The design began as an antibody Fv set against a PRC-barrel domain-containing protein.

Target: MKAKWAAVLIAASTFGVMSSQASAQVAGSQTIGVSVEQEAIIINGWSAKKSLLGKPIYNEQGQKVGVLHDIIIAPDNAASFAIVAAHQFLGVSQHDVAVPLSQIDYSNGKLVWAGATKDAVKAIPAFQYAKVRATPMARKEYSEHH

Starting heavy chain (HC) and light chain (LC): VH: EVQLVESGGGLVKPGGSLKLSCTASGFTFSKYAMSWVRQTPEKRLEWVAFISNDSSKIYYPDTVKGRFTISRDNAENTLYLQMSSLKSEDTAIYYCARITDDPSMYWGLGTTLTVSS VL: DIQMTQSPSSLSASLGGRVTITCKASQDVYDDLAWYQHKPGKGPRLLIHYADQLAPGIPSRFSGSGSGRDYSFSISNLEPEDVATYYCLQHYKLASFGAGTKLELK

Structure prediction before any mutation:
């Protein structure tokens, strides 16, 4: 992970030399699109669709502890969470838990939740996933309520 | 002690109907998803129905969909399987099963359905 | 539907011996695989869950292994009470069982 970021940043530095093609700005608006540096970060990022959603989650002992069911991103971009289906049968979760995404890492081809013993996960209070909004809040609306 | 006791099996002619019951004790019934599984005379095990703890999610395999209905009464700690349009292929021992936290199935003793002319 | 191909359909082994049964899934089941023992007149008994984890109260002479599509179950030091039919179950997408393996002692 750290070595990949370093390699991507080296490539982004090369793209950074070429980034003089930056998008034009309009008064009172932000630049549209991504910089060369941001593109390198995206390329080496975790794809929710390709790599995270629906994938099994293991602890350090190699035991399956759940499935990554969903990713929740705060509208202010300040935090990200995984919704883990901790015990799934027939594709139906018996126990959902919310986990800061920072507690899950990618190691040896697997999603790993360090410290997530089977007993520890069973002890986490169930998260009521059905209460997650179907219609997202606008960013301004979110900041006024939080 | 966890106990699952099935009842209501018997002999039925093709095209007939029968309702199975499963009485649960020794655990909080309303916390657990439940299932019906059958064993055919050829000793094959086949899943036949699933119901979530609050009945909000119900699933069947294609072999029984439209003919079988799973339901539960959480106040009476009872699981049901209403079977209709019965075929000779439905002849089996029917087991009630609790979906456990680990997850797995904890099985009852079974009740026998025979569908014969 | 995920199909489970269980092998062999029957086997015969000596007391104190070792047997191995396999299940192959038609697609990955991500360790959502269990092994059950079934004797006539009783409900099936859970032996192994999550492919390789021993159920509470089950002797360590029972074991499971595998991942992805390919799973194995073994019994060592065979005892007379091990005469039964054994089944794998996947519960990743709906539920499906292997066809079963009848174990007999010579």
């Amino acid at each position: 992970m750290k070595a990949k970021w370093a390699a991507v940043l080296i490539a982004a530095s090369t793209f950074g030399v070429m980034s003089s093609q930056a998008s034009a700005q309009v008064a009172g608006s932000q630049t549209i699109g991504v910089s060369v540096e941001q593109e390198a970060i995206i390329i080496n990022g975790w794809s929710a669709k390709k790599s995270l959603l629906g994938k099994p989650i293991y602890n350090e002992q190699g035991q399956k502890v759940g499935v990554l069911h969903d990713i929740i991103i705060a509208p202010d971009n300040a935090a990200s969470f995984a919704i883990v289906a901790a015990h799934q049968f027939l594709g139906v979760s018996q126990h959902d838990v919310a986990v800061p995404l920072s507690q899950i890492d990618y190691s040896n081809g697997k999603l790993v939740w360090a410290g997530a013993t089977k007993d520890a996960v069973k002890a986490i209070p169930a998260f009521q996933y059905a209460k997650v909004r179907a219609t997202p809040m606008a960013r301004k609306e979110y900041s006024e309520h939080h | 002690e966890v106990q699952l006791v099935e009842s209501g099996g018997g002999l039925v002619k093709p095209g007939g109907s029968l309702k199975l019951s499963c009485t649960a004790s020794g655990f909080t019934f309303s916390k657990y998803a439940m299932s019906w599984v059958r064993q055919t005379p050829e000793k094959r095990l086949e899943w036949v129905a699933f119901i979530s703890n609050d009945s909000s999610k119900i699933y069947y395999p294609d072999t029984v969909k439209g003919r079988f209905t799973i339901s539960r009464d959480n106040a009476e700690n009872t699981l049901y399987l209403q079977m209709s349009s019965l075929k000779s292929e439905d002849t089996a021992i029917y087991y009630c099963a609790r979906i456990t936290d680990d997850p797995s199935m904890y099985w009852g003793l079974g009740t026998t359905l025979t569908v014969s002319s | 539907d995920i199909q489970m191909t269980q092998s062999p359909s029957s086997l015969s082994a000596s007391l104190g011996g070792r047997v191995t049964i396999t299940c192959k899934a038609s697609q990955d089941v991500y360790d959502d695989l269990a092994w059950y023992q079934h004797k006539p007149g009783k409900g099936p008994r859970l032996l192994i869950h999550y492919a390789d984890q021993l159920a509470p109260g089950i002797p360590s002479r029972f074991s499971g292994s595998g991942s992805g599509r390919d799973y194995s179950f073994s019994i060592s030091n065979l005892e007379p009470e091990d005469v039964a039919t054994y089944y794998c179950l996947q519960h990743y997408k709906l539920a499906s069982f292997g066809a079963g393996t009848k174990l007999e002692l010579k």

Nothing was measured in the laboratory: all structures and outcomes were computational predictions. Antibody residues are marked HC or LC and numbered sequentially along each chain; unmarked residues belong to the target.

The Fv sat over a hydrophobic target loop running from Phe89 to Ser93. HC Ile99, Pro103 and Met105 surrounded Phe89, while HC Trp47 and Phe50 and LC Leu94 and Ala95 met Leu90. Nearby, LC Asp32 formed a salt bridge with Lys64. This design was the first template, the best so far, against which mutations were judged.

## Round 1

The binder bearing HC Asp101→Glu/LC Gln53→Glu/LC His91→Lys was predicted to fall far short of the template. HC Asp101 had made a backbone hydrogen bond to His87, and LC Gln53 had hydrogen-bonded to Lys118. LC His91, in CDR-L3, had lain against Phe89 and paired backbones with Leu90. The variant could not be placed reliably, perhaps because lysine brought charge into hydrophobic surroundings.

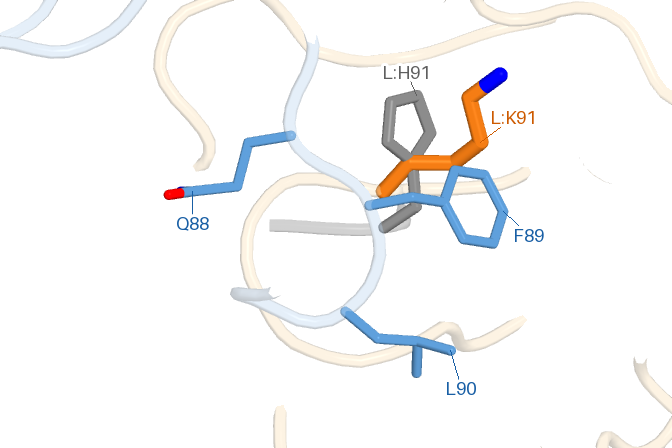
LC His91→Lys overlaid on the template's pose near Gln88, Phe89 and Leu90, with the old side chain gray, the new one orange and the target blue. Here and below, any dashes link polar atoms that lie close in one sampled model; a bond that most other predictions lack is treated as absent in the text.

## Round 2

For this binder, HC Lys57→Leu/LC Tyr50→Gln/LC Ala95→Ile greatly hindered predicted binding. HC Lys57 had only grazed Val92, but LC Tyr50 had rested on Lys118 and LC Ala95 on Leu90. No dependable pose emerged. Aromatic rings pack well along lysine's hydrocarbon stem, so losing the tyrosine may have contributed.

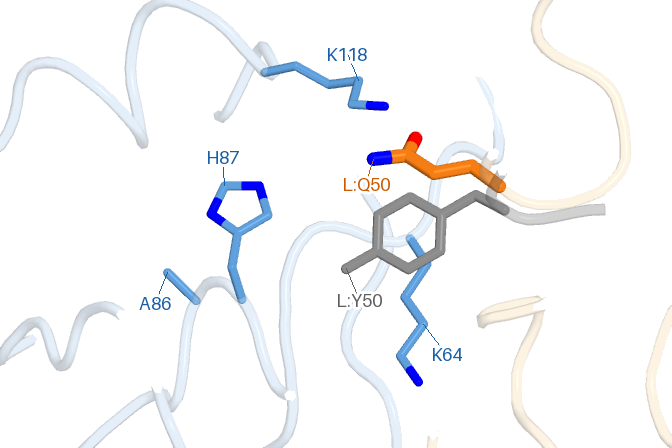
LC Tyr50→Gln overlaid on the template's pose near Lys64, His87 and Lys118.

## Round 3

Probably, HC Asp101→Gly/LC Tyr50→Leu left the binder holding the target far less tightly in the model, and its position became uncertain. Glycine could have loosened CDR-H3 where it bonded to His87, while leucine offered Lys118 neither a flat ring nor a hydroxyl.

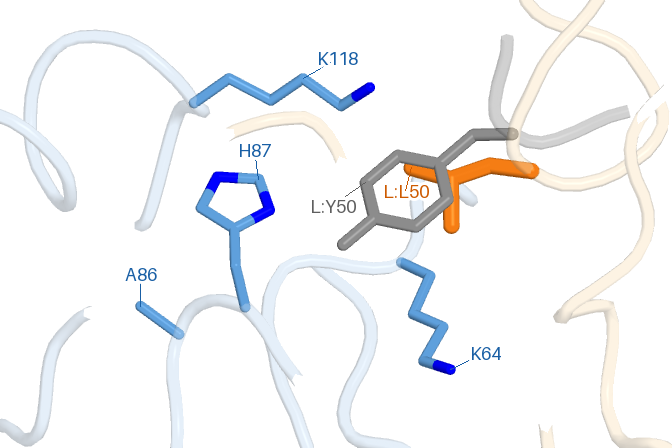
LC Tyr50→Leu beside Lys64, His87 and Lys118.

## Round 4

In summary, HC Asp102→Asn/LC Gln53→Gly was a predicted setback. The amide removed the charge that had paired HC Asp102 with Lys122, and glycine removed the CDR-L2 side chain bonded to Lys118. With two lysine contacts disturbed together, the unsettled pose could not be blamed on either alone.

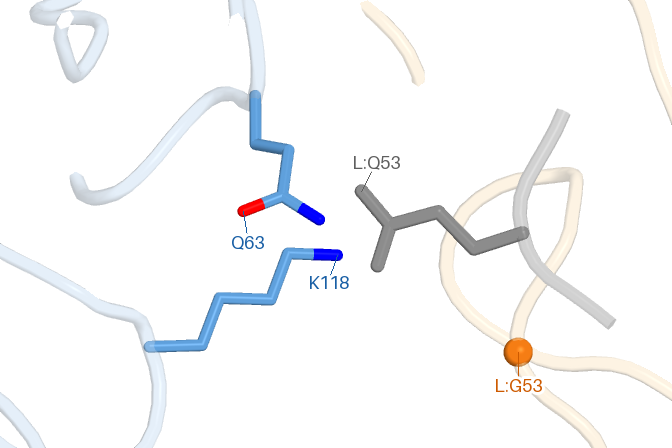
LC Gln53→Gly beside Gln63 and Lys118.

## Round 5

The binder bearing LC Tyr92→Trp/LC Ala95→Val outperformed the template in the prediction. At LC 92, a backbone hydrogen bond with Gly91 gave way to tryptophan packing on Val67. LC Val95 reached Phe89 as well as Leu90, so added hydrophobic contact from CDR-L3 plausibly helped. Hydrogen bonds also appeared from HC Ile99 to Gln94, LC Asp31 to Tyr58, and LC His49 to Lys118. This variant became the template.

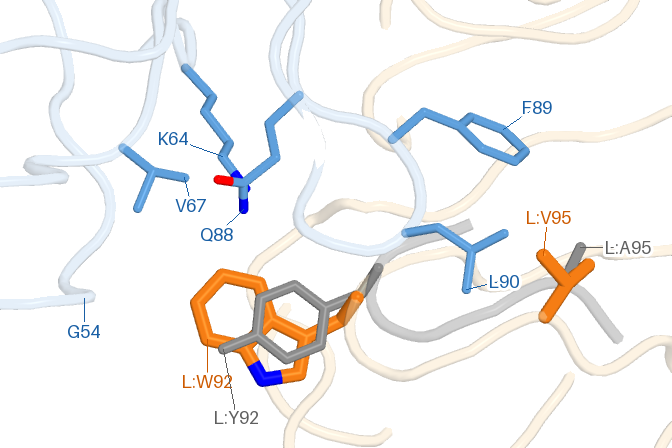
LC Tyr92→Trp/LC Ala95→Val beside Val67, Phe89 and Leu90.

## Round 6

For the new template, HC Pro103→Leu/HC Ser104→Ala/LC Asp31→Leu was expected to hinder binding severely. HC Pro103 had contacted His87 and Phe89, whereas HC Ser104 had merely brushed Phe89. LC Asp31 had hydrogen-bonded to Tyr58, which a leucine side chain cannot do. That loss may partly explain why no convincing complex formed.

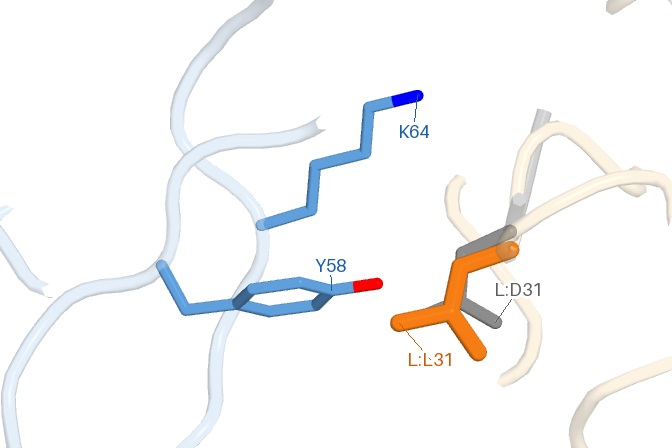
LC Asp31→Leu overlaid on the template's pose near Tyr58 and Lys64.

## Round 7

HC Tyr32→Trp/LC Asp31→Thr/LC Leu94→Tyr probably weakened binding, as modelled. HC 32 went from slight contact with Gln94 to nothing consistent, and LC Tyr94 packed on Leu90 as leucine had. LC Thr31 scarcely reached Tyr58 and lost the hydrogen bond, suggesting that a short hydroxyl side chain was a poor substitute for the carboxylate. The HC Ile99 bond to Gln94 also vanished. New links from HC Asp101 to Lys122 and LC His91 to Gln88 evidently did not compensate.

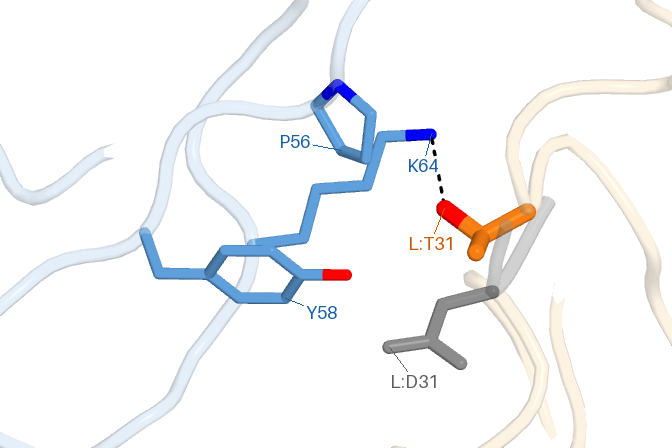
LC Asp31→Thr beside Pro56, Tyr58 and Lys64.

## Round 8

The computed verdict on HC Tyr32→Asn/LC Asp32→His/LC Tyr50→Asp was a large setback, with no trustworthy pose. HC Tyr32 had been peripheral, but both LC residues held Lys64: LC Asp32 by a salt bridge, and LC Tyr50, in this template, by packing while bonding to the Ala86 backbone. Removing both partners likely mattered, and a new acid at LC 50 did not make up for it.

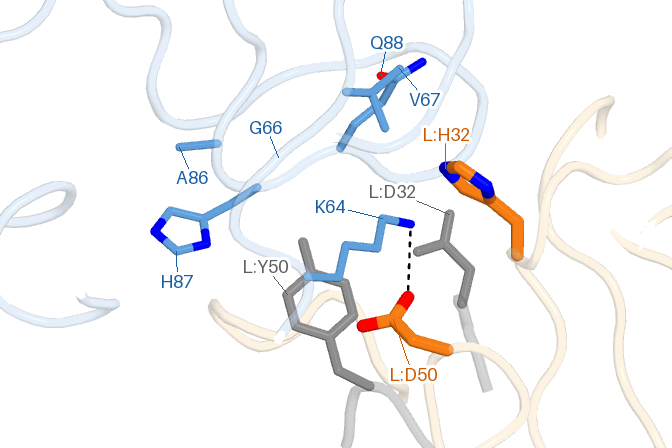
LC Tyr50→Asp/LC Asp32→His beside Lys64, Ala86 and His87.

## Round 9

The binder bearing HC Asp101→Glu/LC His91→Ser/LC Val95→Ala was predicted to underperform the template by a wide margin. Glutamate lengthened a side chain that had fitted against His87, and both LC mutations shrank residues touching Phe89. The complex was poorly defined. Since alanine had served at LC 95 originally, the other two mutations were likelier causes.

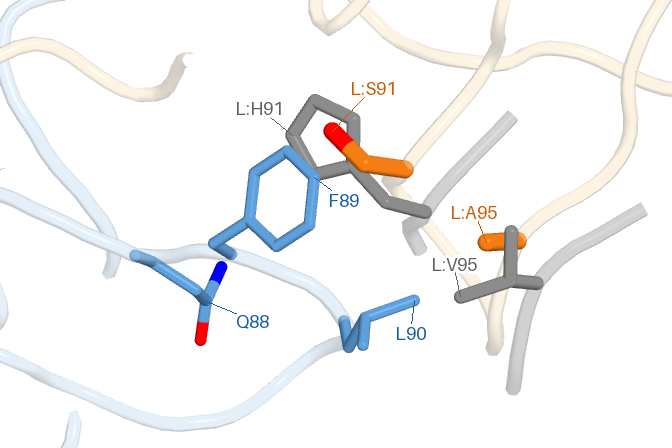
LC His91→Ser/LC Val95→Ala beside Gln88, Phe89 and Leu90.

## Round 10

For this binder, HC Lys57→Val/LC Tyr50→Arg/LC His91→Glu sharply hindered modelled binding and left no credible pose. HC Lys57 had packed on Val92 in the template. Arginine at LC 50 risked repelling Lys64, and glutamate at LC 91 replaced a ring against Phe89 with a charge. Every replacement of these two LC rings had accompanied a loss, though always alongside other mutations.

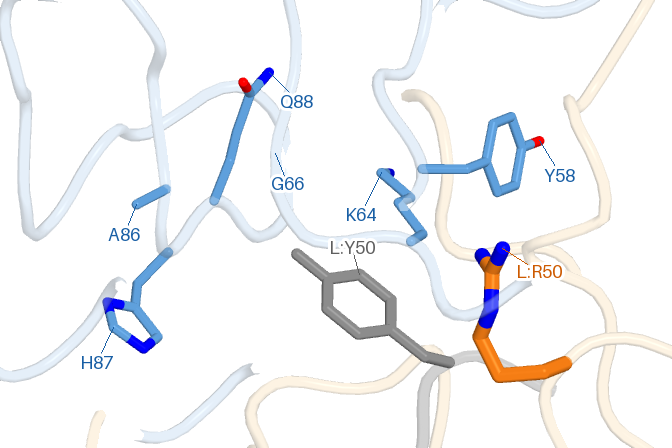
LC Tyr50→Arg beside Tyr58, Lys64 and Ala86.

## Round 11

In all likelihood, HC Asp101→Trp/LC Leu89→Ile left predicted binding much weaker. Tryptophan put a bulky ring where aspartate had met His87, and isoleucine moved a branch point in a residue touching Phe89. No pose was secure enough to show a cause. Glutamate, glycine and tryptophan at HC 101 had all appeared in poorer variants, hinting that aspartate's particular shape suited the loop.

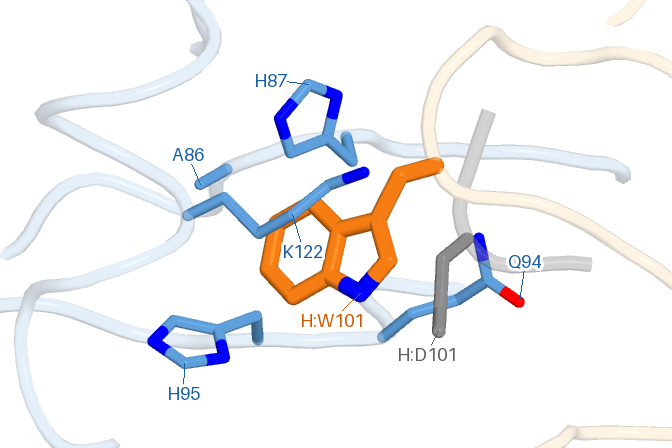
HC Asp101→Trp beside His87, Gln94 and Lys122.

## Round 12

Overall, HC Asp102→Asn/HC Pro103→Asp/LC Trp92→Tyr was a large predicted improvement, and the pose shifted. HC Asp103 kept proline's contact with Phe89, gave up His87 and gained a salt bridge to Lys118. The restored LC Tyr92 left Val67, packed on His87 and recovered its backbone bond with Gly91. HC 102, by now only skimming His87, skimmed Gln63 instead.

Elsewhere, HC Asp101 bonded to Gln63 and LC Tyr30 reached Gly54 and Val67, while HC Ala33 lost its bond to Gln94 and HC Phe50 and Lys57 left Val92. Moving the negative charge one residue along CDR-H3 may have driven the gain, although no variant isolated it. All three mutations entered the template, including HC Asp102→Asn, which had been part of a setback in round 4.

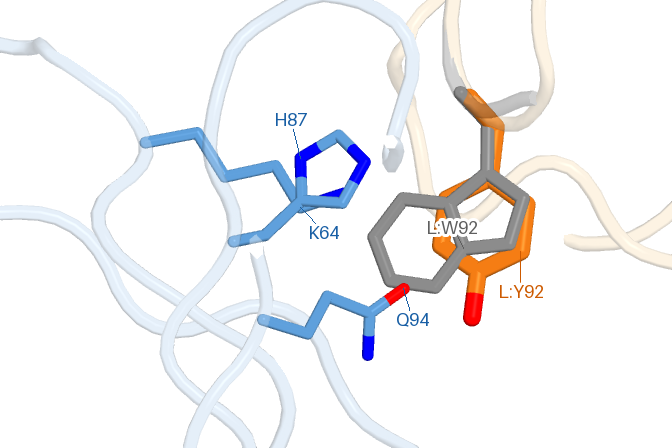
LC Trp92→Tyr beside Lys64, His87 and Gln94, with the old binder overlaid on the new pose.

## Round 13

The binder bearing HC Asn53→Asp/HC Ser55→Gly/LC Val95→Ala was computed to outperform the template, and replaced it. Neither CDR-H2 position made lasting target contact before or after. LC Ala95 gave up valine's packing on Phe89 and only grazed Leu90, while HC Asp101 gained a backbone hydrogen bond to Lys118. The mutated residues' own contacts did not explain the gain.

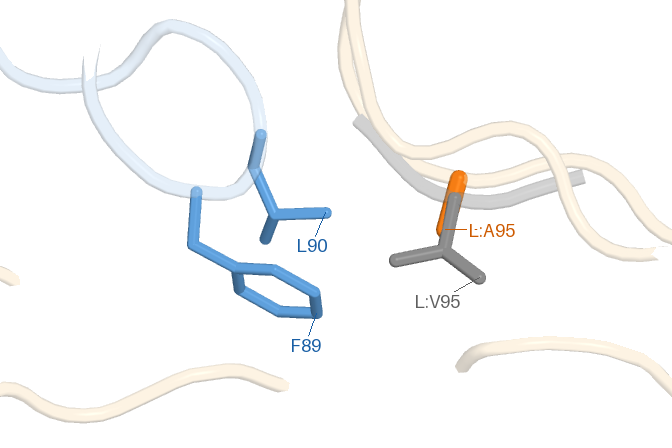
LC Val95→Ala beside Phe89 and Leu90.

## Round 14

For this binder, LC Asp31→Leu/LC Asp52→Ser strongly hindered predicted binding. LC Asp31 had packed on Pro56 and hydrogen-bonded to Tyr58, and LC Asp52 had formed a salt bridge with Lys110. Without the two carboxylates the pose became unreliable, suggesting that at least one helped anchor this edge of the site.

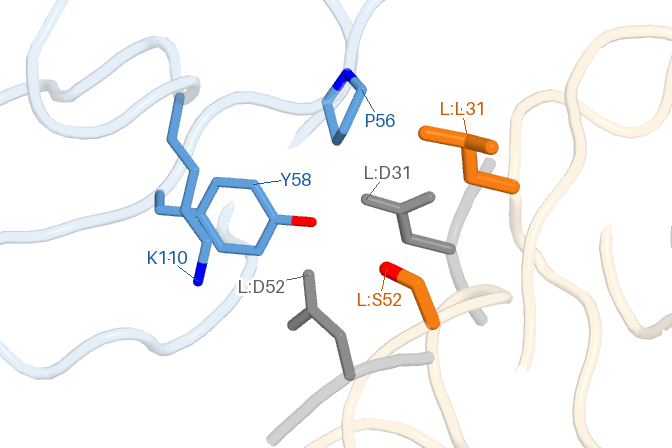
LC Asp31→Leu/LC Asp52→Ser beside Pro56, Tyr58 and Lys110.

## What the target favored

The round 13 design was the best, with a confidently modelled interface and far better predicted binding than the start. It carried HC Asn53→Asp/HC Ser55→Gly/HC Asp102→Asn/HC Pro103→Asp, and its LC had returned to the original sequence.

Final design: VH: EVQLVESGGGLVKPGGSLKLSCTASGFTFSKYAMSWVRQTPEKRLEWVAFISDDGSKIYYPDTVKGRFTISRDNAENTLYLQMSSLKSEDTAIYYCARITDNDSMYWGLGTTLTVSS VL: DIQMTQSPSSLSASLGGRVTITCKASQDVYDDLAWYQHKPGKGPRLLIHYADQLAPGIPSRFSGSGSGRDYSFSISNLEPEDVATYYCLQHYKLASFGAGTKLELK

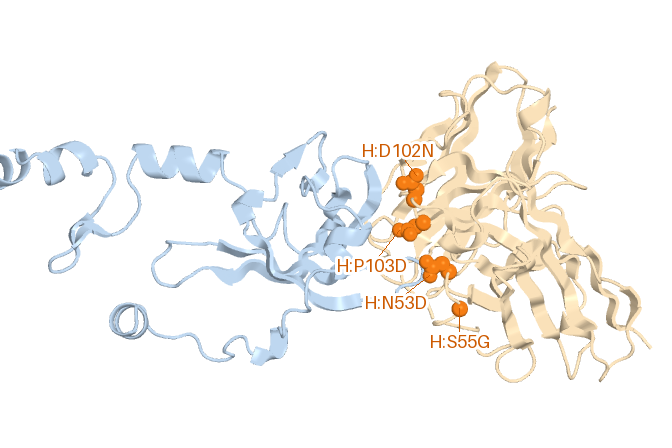
The final complex, with the target pale blue, the binder pale orange and side chains differing from the start as orange spheres.

The predictions favored a hydrophobic and aromatic cradle for Phe89, Leu90 and Val92, built from HC Trp47, Phe50, Tyr59, Ile99 and Met105 with LC His91. LC His91, Tyr92 and Leu94 secured this target loop through backbone hydrogen bonds.

Around it, they favored aspartates facing lysines: HC 103 for Lys118, LC 32 for Lys64 and LC 52 for Lys110. Aspartate also suited LC 31, opposite Tyr58, and HC 101, near Gln63 and Lys118. Tyrosines at LC 30, 50 and 92 supplied broad packing surfaces.

Because mutations came in groups, the cautions remained inferences. The predictions argued against replacing the rings at LC 50 and 91, removing the acids facing Tyr58 and the lysines, or altering HC Asp101. Extra bulk at LC 92 and 95 helped in one pose but was unnecessary once the binder had shifted.